# Shaping a minibinder against an OmpA family protein

The target is an OmpA family protein from *Varunaivibrio sulfuroxidans*, and the sequence used may be just one domain of it. The site is the face of a helix and the strand beside it, where exposed hydrophobic side chains lie among arginines and serines. Every structure and every change in binding described here came from a computer's assessment of predicted interfaces, not from measurement.

Target sequence: MQVLFPPEQTKIPDDALNALGTLAQRMKGNDALRLQLLAYAGGADLNASKARRLSLSRALSVRSHLIQSGVRSTRIDVRALGDKSSKGDPNRVDITIVER

Starting binder, 94 residues: MERLRRKYEILLELLMEFLRLLIEKYKEEGPEHRRNIYRQLYEMFKDNAEAPESDDVDEEDLDILFKVMENMRYDYNGESAREIYAAFRRVLNQ

Computed backbone of the complex, before any changes:
């Protein structure tokens, strides 16, 4: 699952909220699951350091939303990868479901 | 500019202190992946503090520090963490 962000923005787009809600319900139904959030940011005015911090802010916006939707905070891991996207939209958060 | 950078540096030190509390709190009790998150965040901000960009501190940089602090508070709310958070909020609101 991916959440796409407009350039330089960290607010979760409204069109992602339903999918995140469904994900939160799946997480609440199975305590064996964890989430990994891999966040990226790109832009003409972003050096590597600012890209990493912007990507972190995006991951944390998604994490906060999932926590507010009832997912225990310690089940949600984040990685801020900044401008190191090799494929796909450089302004996104990838969400991976992991067992354990 | 200078006031914003000074504010950022103070907030960053407080955030790194909070992250050290989380690393120590979960050193022997928490799952490996959770300890790795706190350690990775600490190292990320430690690298930025030791080799800062020349003059690129803005309000979004402060907002990022606040967002990290708010997120990490979900993971630990002991007395020391509350004291650091109170100091953080005091500086942020000035």
């Amino acid at each position: 699952m991916q959440v796409l962000f407009p350039p330089e923005q960290t607010k979760i787009p409204d069109d992602a909220l339903n999918a995140l809600g469904t994900l939160a319900q799946r997480m609440k139904g199975n305590d064996a699951l964890r989430l990994q959030l891999l966040a990226y940011a790109g832009g003409a005015d972003l050096n590597a350091s600012k890209a990493r911090r912007l990507s972190l802010s995006r991951a944390l916006s998604v994490r906060s939303h999932l926590i507010q939707s009832g997912v225990r905070s310690t089940r949600i891991d984040v990685r801020a990868l900044g401008d190191k996207s090799s494929k796909g939209d450089p302004n996104r958060v990838d969400i991976t479901i992991v067992e354990r | 500019m200078e006031r914003l950078r000074r504010k950022y540096e103070i907030l960053l030190e407080l955030l790194m202190e909070f992250l050290r509390l989380l690393i120590e709190k979960y050193k022997e009790e928490g799952p490996e992946h959770r300890r790795n998150i706190y350690r990775q965040l600490y190292e990320m901000f430690k690298d930025n503090a030791e080799a800062p960009e020349s003059d690129d501190v803005d309000e979004e940089d402060l907002d990022i520090l606040f967002k990290v602090m708010e997120n990490m508070r979900y993971d630990y709310n002991g007395e020391s963490a509350r004291e650091i958070y109170a100091a953080f909020r005091r500086v942020l609101n000035q």

At the start, the binder's helix 2 reached from target R34 and D77 across to R52, R53 and L56. Its helix 3 followed the target helix past L60 and R63, ending near S73. Each variant was made from the current lead, initially this design, and compared with it. All mutations are in the binder.

## 1. Q40H

Q40H came out ahead in the prediction and became the current lead. On helix 2, the glutamine had only grazed target R79, whereas the histidine packed against it. A flat ring suits an arginine's flat guanidinium group, which may explain the gain, even though the binder's salt bridges to target K50 disappeared.

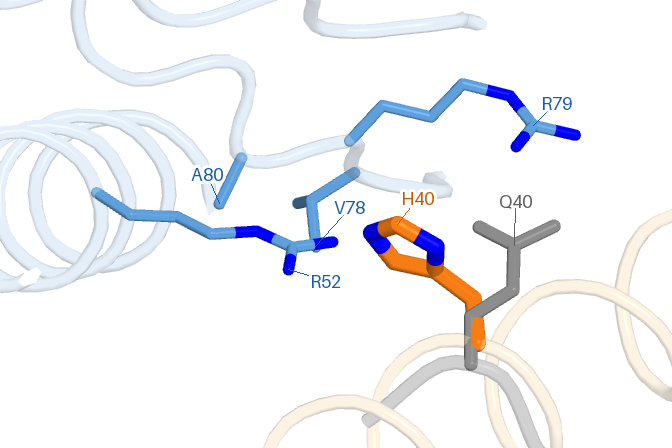
Q40H beside target R52, V78, R79 and A80, with the old side chain gray, the new one orange and target residues blue. Dashes in these pictures mark polar contacts in a single prediction; the text goes by what most predictions agree on, which may be fewer bonds.

## 2. E24R/M44F/N71H/Y74A

E24R/M44F/N71H/Y74A was a far poorer predicted binder and was dropped. The complex could not be modelled reliably, so only the old contacts offer clues. Binder E24 had no regular partner, but M44 had covered target R52, R53 and L56, N71 had hydrogen-bonded to L60, R63 and S64, and Y74 had rested on I67. The blame cannot be divided among these mutations.

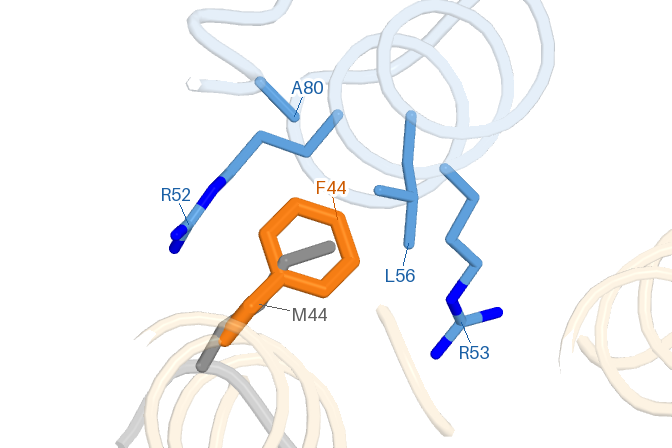
M44F near target R52, R53, L56 and A80.

## 3. E53Q/D55A/K67I/Y74L

With E53Q/D55A/K67I/Y74L, the modelled interaction got weaker, and the lead stood. In the binder's loop, Q53 gave up the glutamate's salt bridge to target R53 and hydrogen bonds to N47 and S49, while position 55 stayed out of contact. On helix 3, I67 and L74 retained some packing but lost the hydrogen bonds to target S57, S61 and S73. The combined loss of polar contacts is a plausible cause.

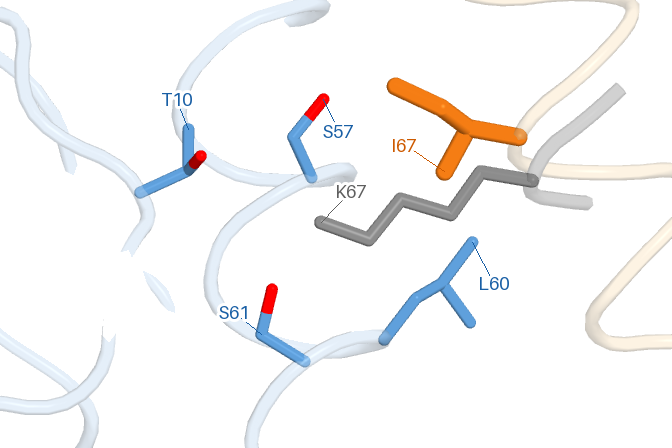
K67I near target T10, S57, L60 and S61.

## 4. I37Y

I37Y made little difference to predicted binding and was not kept. The larger ring on helix 2 settled on target D77 and V78, which the isoleucine had only brushed. However, binder N71 lost its hydrogen bond to the backbone of target L60, perhaps cancelling the benefit.

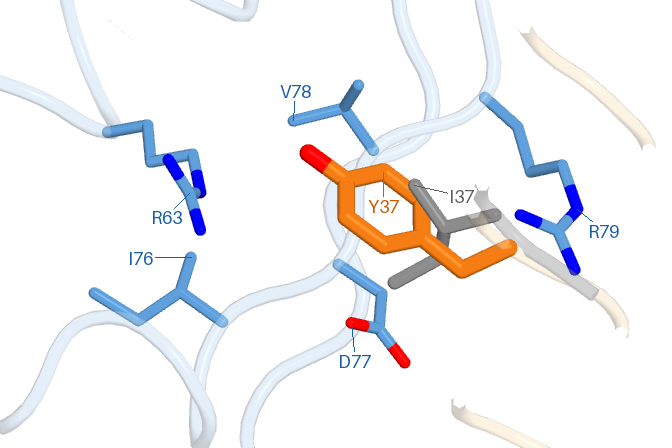
I37Y beside target R63, I76, D77, V78 and R79.

## 5. H33R

H33R was predicted to impair binding severely and was discarded. Both side chains at this helix 2 position only skimmed target T74, but the binder shifted. Its F45 left target L56, and its K67 and Y74 lost hydrogen bonds to the backbones of S57 and S73. The local contacts do not explain that movement, though a positive charge may be unwelcome near the target's arginines.

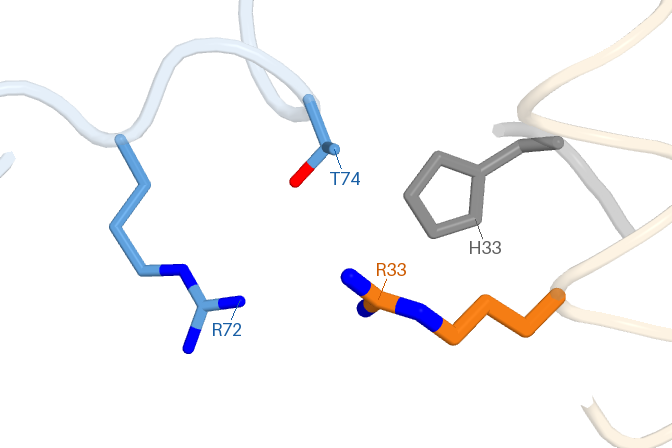
H33R near target R72 and T74.

## 6. H33E/H40L/D55W/N71E

The variant H33E/H40L/D55W/N71E fell far behind in the prediction, leaving the lead unchanged. Individually the new residues looked reasonable: E33 and E71 formed salt bridges with target R34 and R63, L40 still packed on R79, and W55 reached K50. Yet the binder moved, the hydrogen-bond network of N71 was gone, and its K67 let go of target S57. The new pairings apparently could not make up for the disturbed fit.

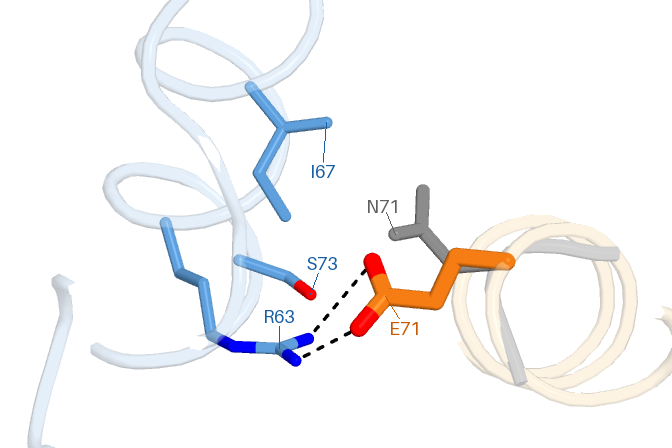
N71E near target R63, I67 and S73.

## 7. M44V

Predicted binding held roughly steady with M44V, which was not adopted. The methionine, on helix 2, had spanned target R52, R53 and L56, while the shorter valine reached only R52. Binder H40 picked up target A80. The methionine's long reach therefore seemed dispensable.

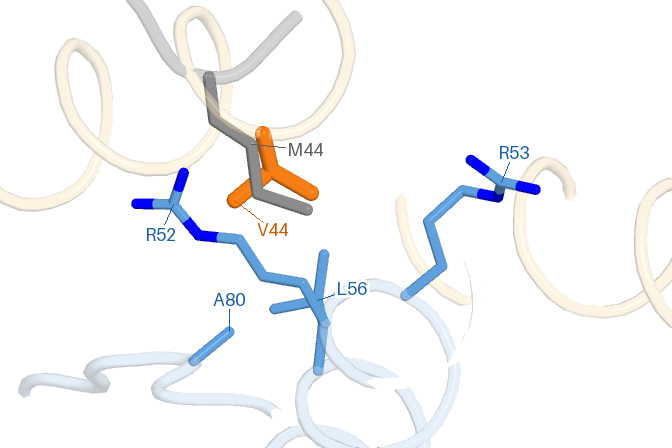
M44V near target R52, R53, L56 and A80.

## 8. N71I

N71I was predicted to bind much more weakly and was rejected. No dependable binding arrangement emerged. From helix 3, the asparagine had hydrogen-bonded to the target's L60 backbone and to R63 and S64. Isoleucine is similar in size, but its side chain can neither donate nor accept a hydrogen bond, which probably accounts for the loss.

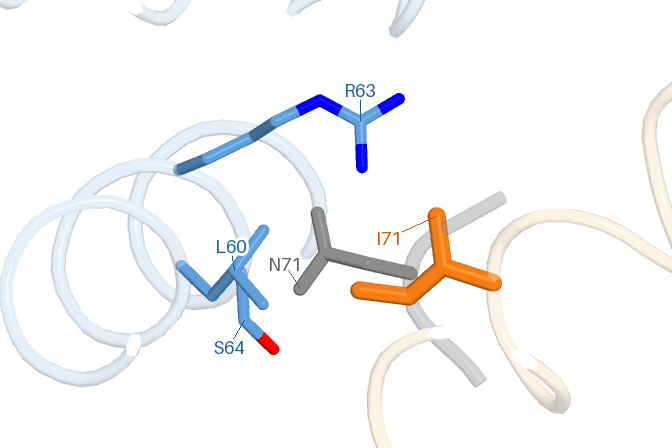
N71I beside target L60, R63 and S64.

## 9. M44I

M44I was a better predicted binder and took over as the current lead. Like valine, isoleucine kept the packing on target R52 and gave up R53 and L56, so the contacts do not explain its advantage. Possibly it filled the space better than valine while being less flexible than methionine.

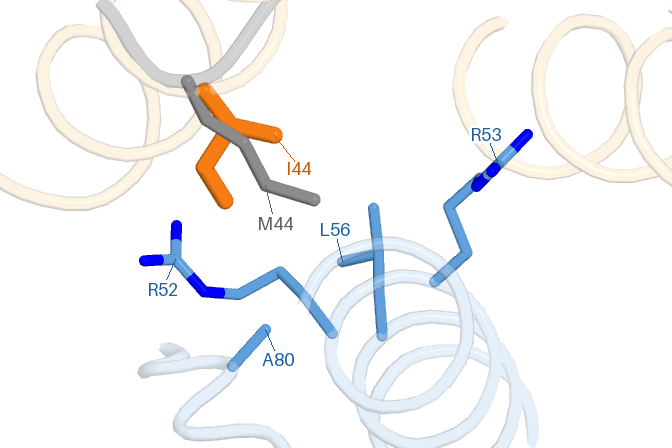
M44I near target R52, R53, L56 and A80.

## 10. L41F/D61H/N71K/Y74D

L41F/D61H/N71K/Y74D made the modelled interaction far weaker and was set aside. The binder adopted another orientation, in which none of the new residues had a consistent target partner. Gone were L41's packing on target L56, D61's salt bridge to R53, N71's hydrogen bonds and Y74's hold on I67 and S73. With so much altered, no single mutation could be held responsible.

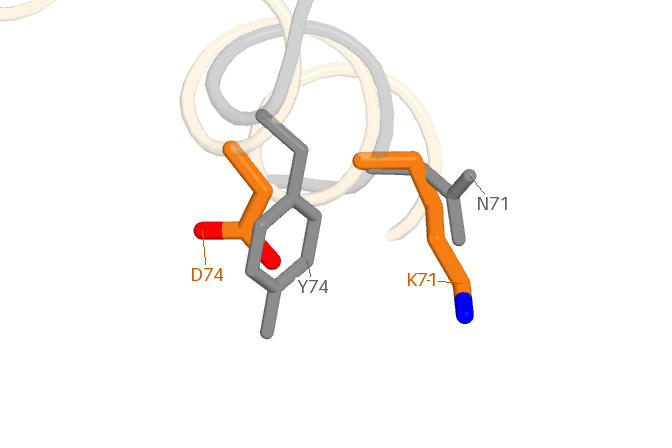
Close-up of N71K and Y74D, with no target residue drawn.

## 11. H33R

H33R, now made in the lead carrying I44, came out far behind in the prediction and was not retained. Here the histidine had packed on target R100 and hydrogen-bonded to its backbone, whereas the arginine lay on T74. The binder shifted again, and its I37 lost target R63 and V78. Seeing this in both backgrounds suggested that arginine here disturbs the seating of helix 2.

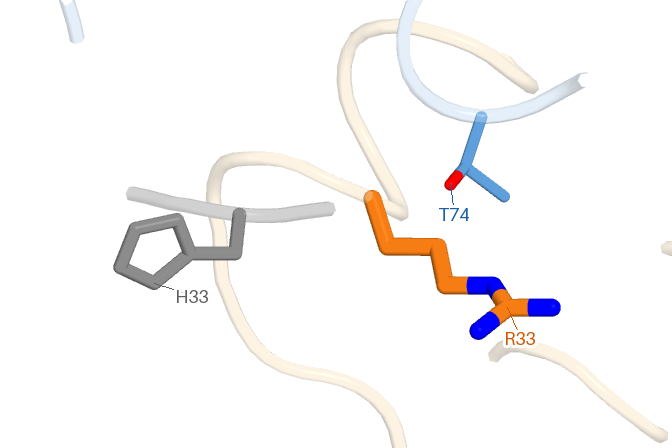
H33R beside target T74.

## 12. V68A

V68A was predicted to impair binding, so the lead stayed as it was. The valine on helix 3 had packed on target L56 and L60, but alanine made only glancing contact with L60. Neighbouring binder I64 also lost target L56 and S57. Thinner coverage of the exposed leucines was the likely cost.

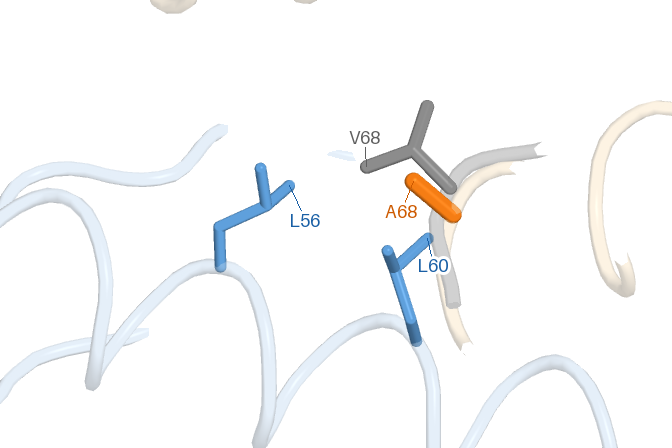
V68A near target L56 and L60.

## 13. I37Y/N48L/I64L/V68A

I37Y/N48L/I64L/V68A was predicted to bind more tightly and became the current lead. Binder Y37 hydrogen-bonded to target R63 while packing on R63, D77 and V78. At position 48 on helix 2, where asparagine had no lasting contact, leucine lay against target R53, whose aliphatic stem suits a hydrophobic partner. L64 kept the isoleucine's contacts with target R53, L56 and S57, and A68 again hardly reached L60. Elsewhere, binder H33 bonded to target D77, I44 reached L56, and D47 formed a salt bridge with R52.

Alone, I37Y had been neutral in an earlier lead and V68A unfavorable. The gain could have come from either new leucine or from the mutations acting together.

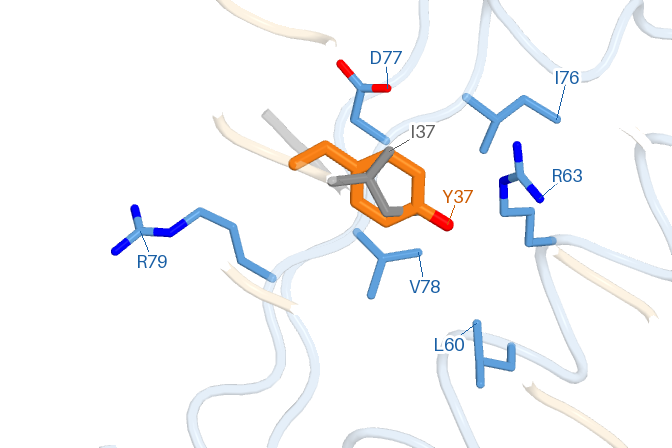
I37Y among target L60, R63, I76, D77, V78 and R79.

## 14. L48W

L48W left the modelled interaction about as strong as before and was not carried forward. Tryptophan spread over target R52 and L56 as well as R53. Meanwhile binder I44 lost L56 and D47 lost its salt bridge to R52, so the big ring seemed mainly to take over its neighbours' contacts.

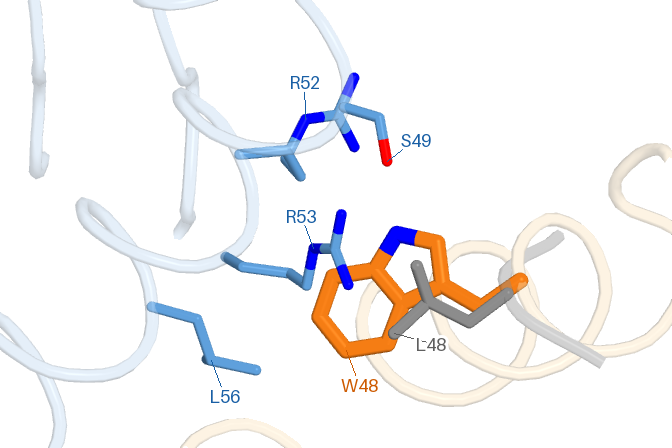
L48W near target S49, R52, R53 and L56.

## 15. N71D

N71D was a much poorer predicted binder and was dropped. Aspartate still packed on target L60 and formed a salt bridge with R63, but the hydrogen bonds to the L60 backbone and S64 vanished. Binder Y37 also lost its bond to R63. Aspartate has nearly the shape of asparagine but lacks the amide NH2 that can donate to a backbone carbonyl. As with N71I, losing that donor probably mattered.

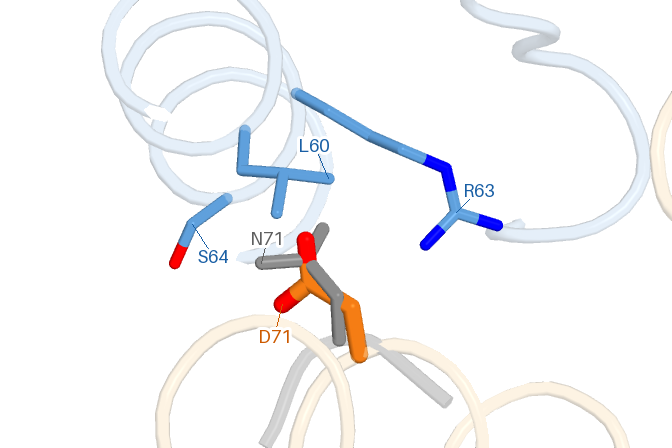
N71D beside target L60, R63 and S64.

## 16. M69A

The prediction was essentially unchanged by M69A, and the lead was retained. Neither residue at this helix 3 position made sustained contact with the target. A few contacts rearranged elsewhere, with no evident net effect.

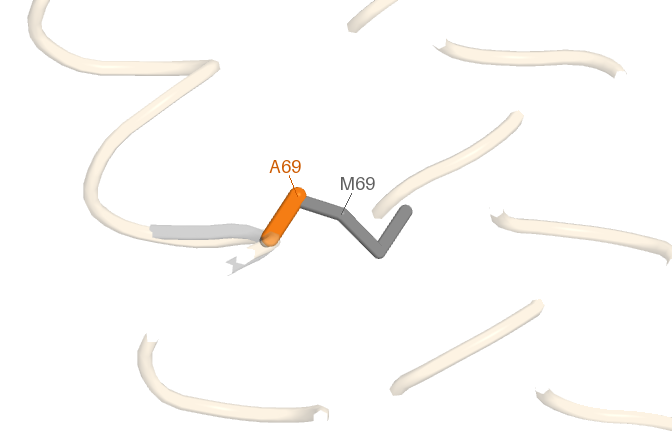
Close-up of M69A, with no target residue drawn.

## 17. L64Y

With L64Y, the binder was predicted to bind more weakly, and leucine was kept. The tyrosine on helix 3 still packed on target R53 and S57 but lost L56. Binder D55 gained polar contacts with target S49 and R53, apparently without compensating. A branched aliphatic side chain seemed to fit beside target L56 better than a long, rigid ring.

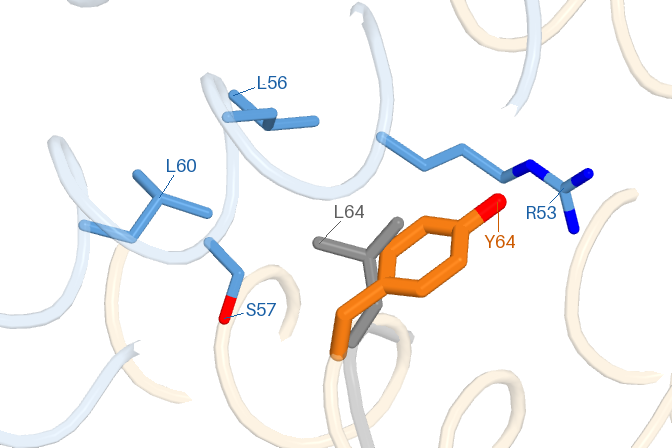
L64Y near target R53, L56, S57 and L60.

## 18. R34Y

R34Y came out about level in the prediction and was not taken up. On the binder's helix 2, tyrosine preserved the packing on target T74 and added a hydrogen bond to R63. But binder Y37 lost its own bond to R63, and H33 lost its bond to target D77, which looked like an even exchange.

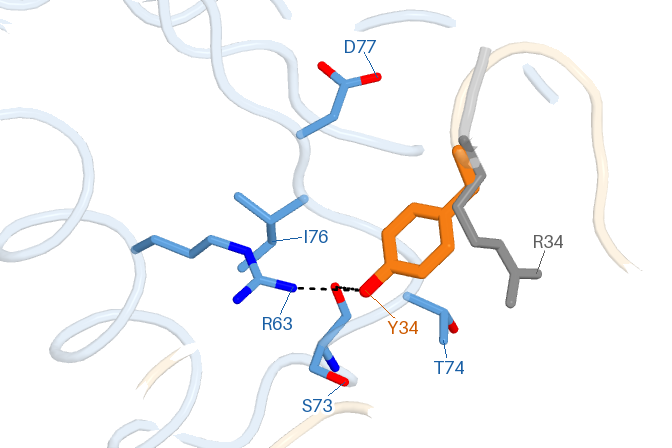
Binder R34Y near target R63, S73, T74, I76 and D77.

## 19. K67S

K67S had no appreciable effect on predicted binding, and the lead remained. The lysine on helix 3 had hydrogen-bonded to target S57 and S61 and packed on S57 and L60, whereas serine scarcely met L60. The contacts do not explain this tolerance, although exposed bonds from a flexible lysine often gain little over bonds to water.

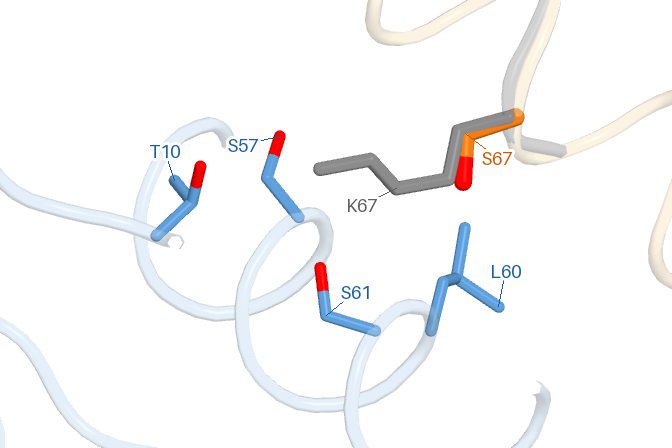
K67S near target T10, S57, L60 and S61.

## The final design

The best design overall was variant 13, carrying I37Y/Q40H/M44I/N48L/I64L/V68A relative to the start. It was predicted to bind far more tightly than the starting design, and its interface was modelled with confidence.

Final sequence: MERLRRKYEILLELLMEFLRLLIEKYKEEGPEHRRNYYRHLYEIFKDLAEAPESDDVDEEDLDLLFKAMENMRYDYNGESAREIYAAFRRVLNQ

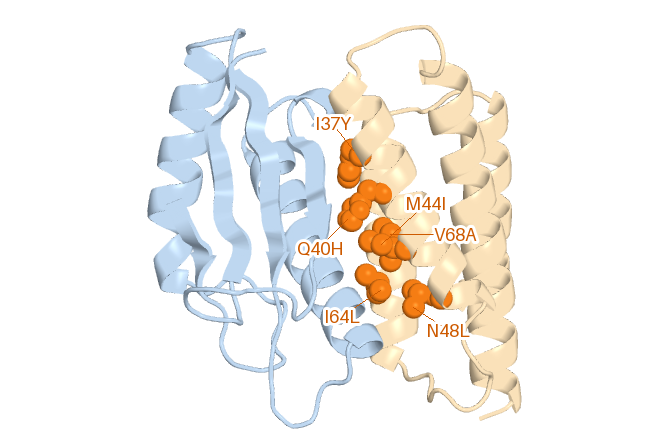
The final complex, with the target pale blue, the binder pale orange and side chains that differ from the start as orange spheres.

## What this target wants from a binder

The predictions most clearly favored asparagine at binder position 71, where its amide bonded to the target's L60 backbone, R63 and S64. Every variant that replaced it fell far behind, including those with only isoleucine or aspartate introduced. Beyond it, binder Y74 and D75 held target I67, S73 and R63, though neither was tested alone.

Around target R52, R53 and L56, the predictions favored medium-sized aliphatic side chains: isoleucine at binder position 44 and leucine at 64, alongside L41, F45 and L48. Extra bulk brought nothing at 48 and was unfavorable at 64. Alanine at 68 was a liability alone and was kept only as part of a combination. Binder D47 and D61 flanked this patch with salt bridges to the target arginines.

Along the target strand, the favored design presented rings: H40 against target R79, Y37 over D77 and V78, and H33 by R34 and D77. Of these, only H40 showed a predicted gain on its own. Binder positions 34, 67 and 69 tolerated the single mutations tried. The predictions argued most strongly against arginine at 33 and against giving up the amide at 71, even in exchange for a salt bridge.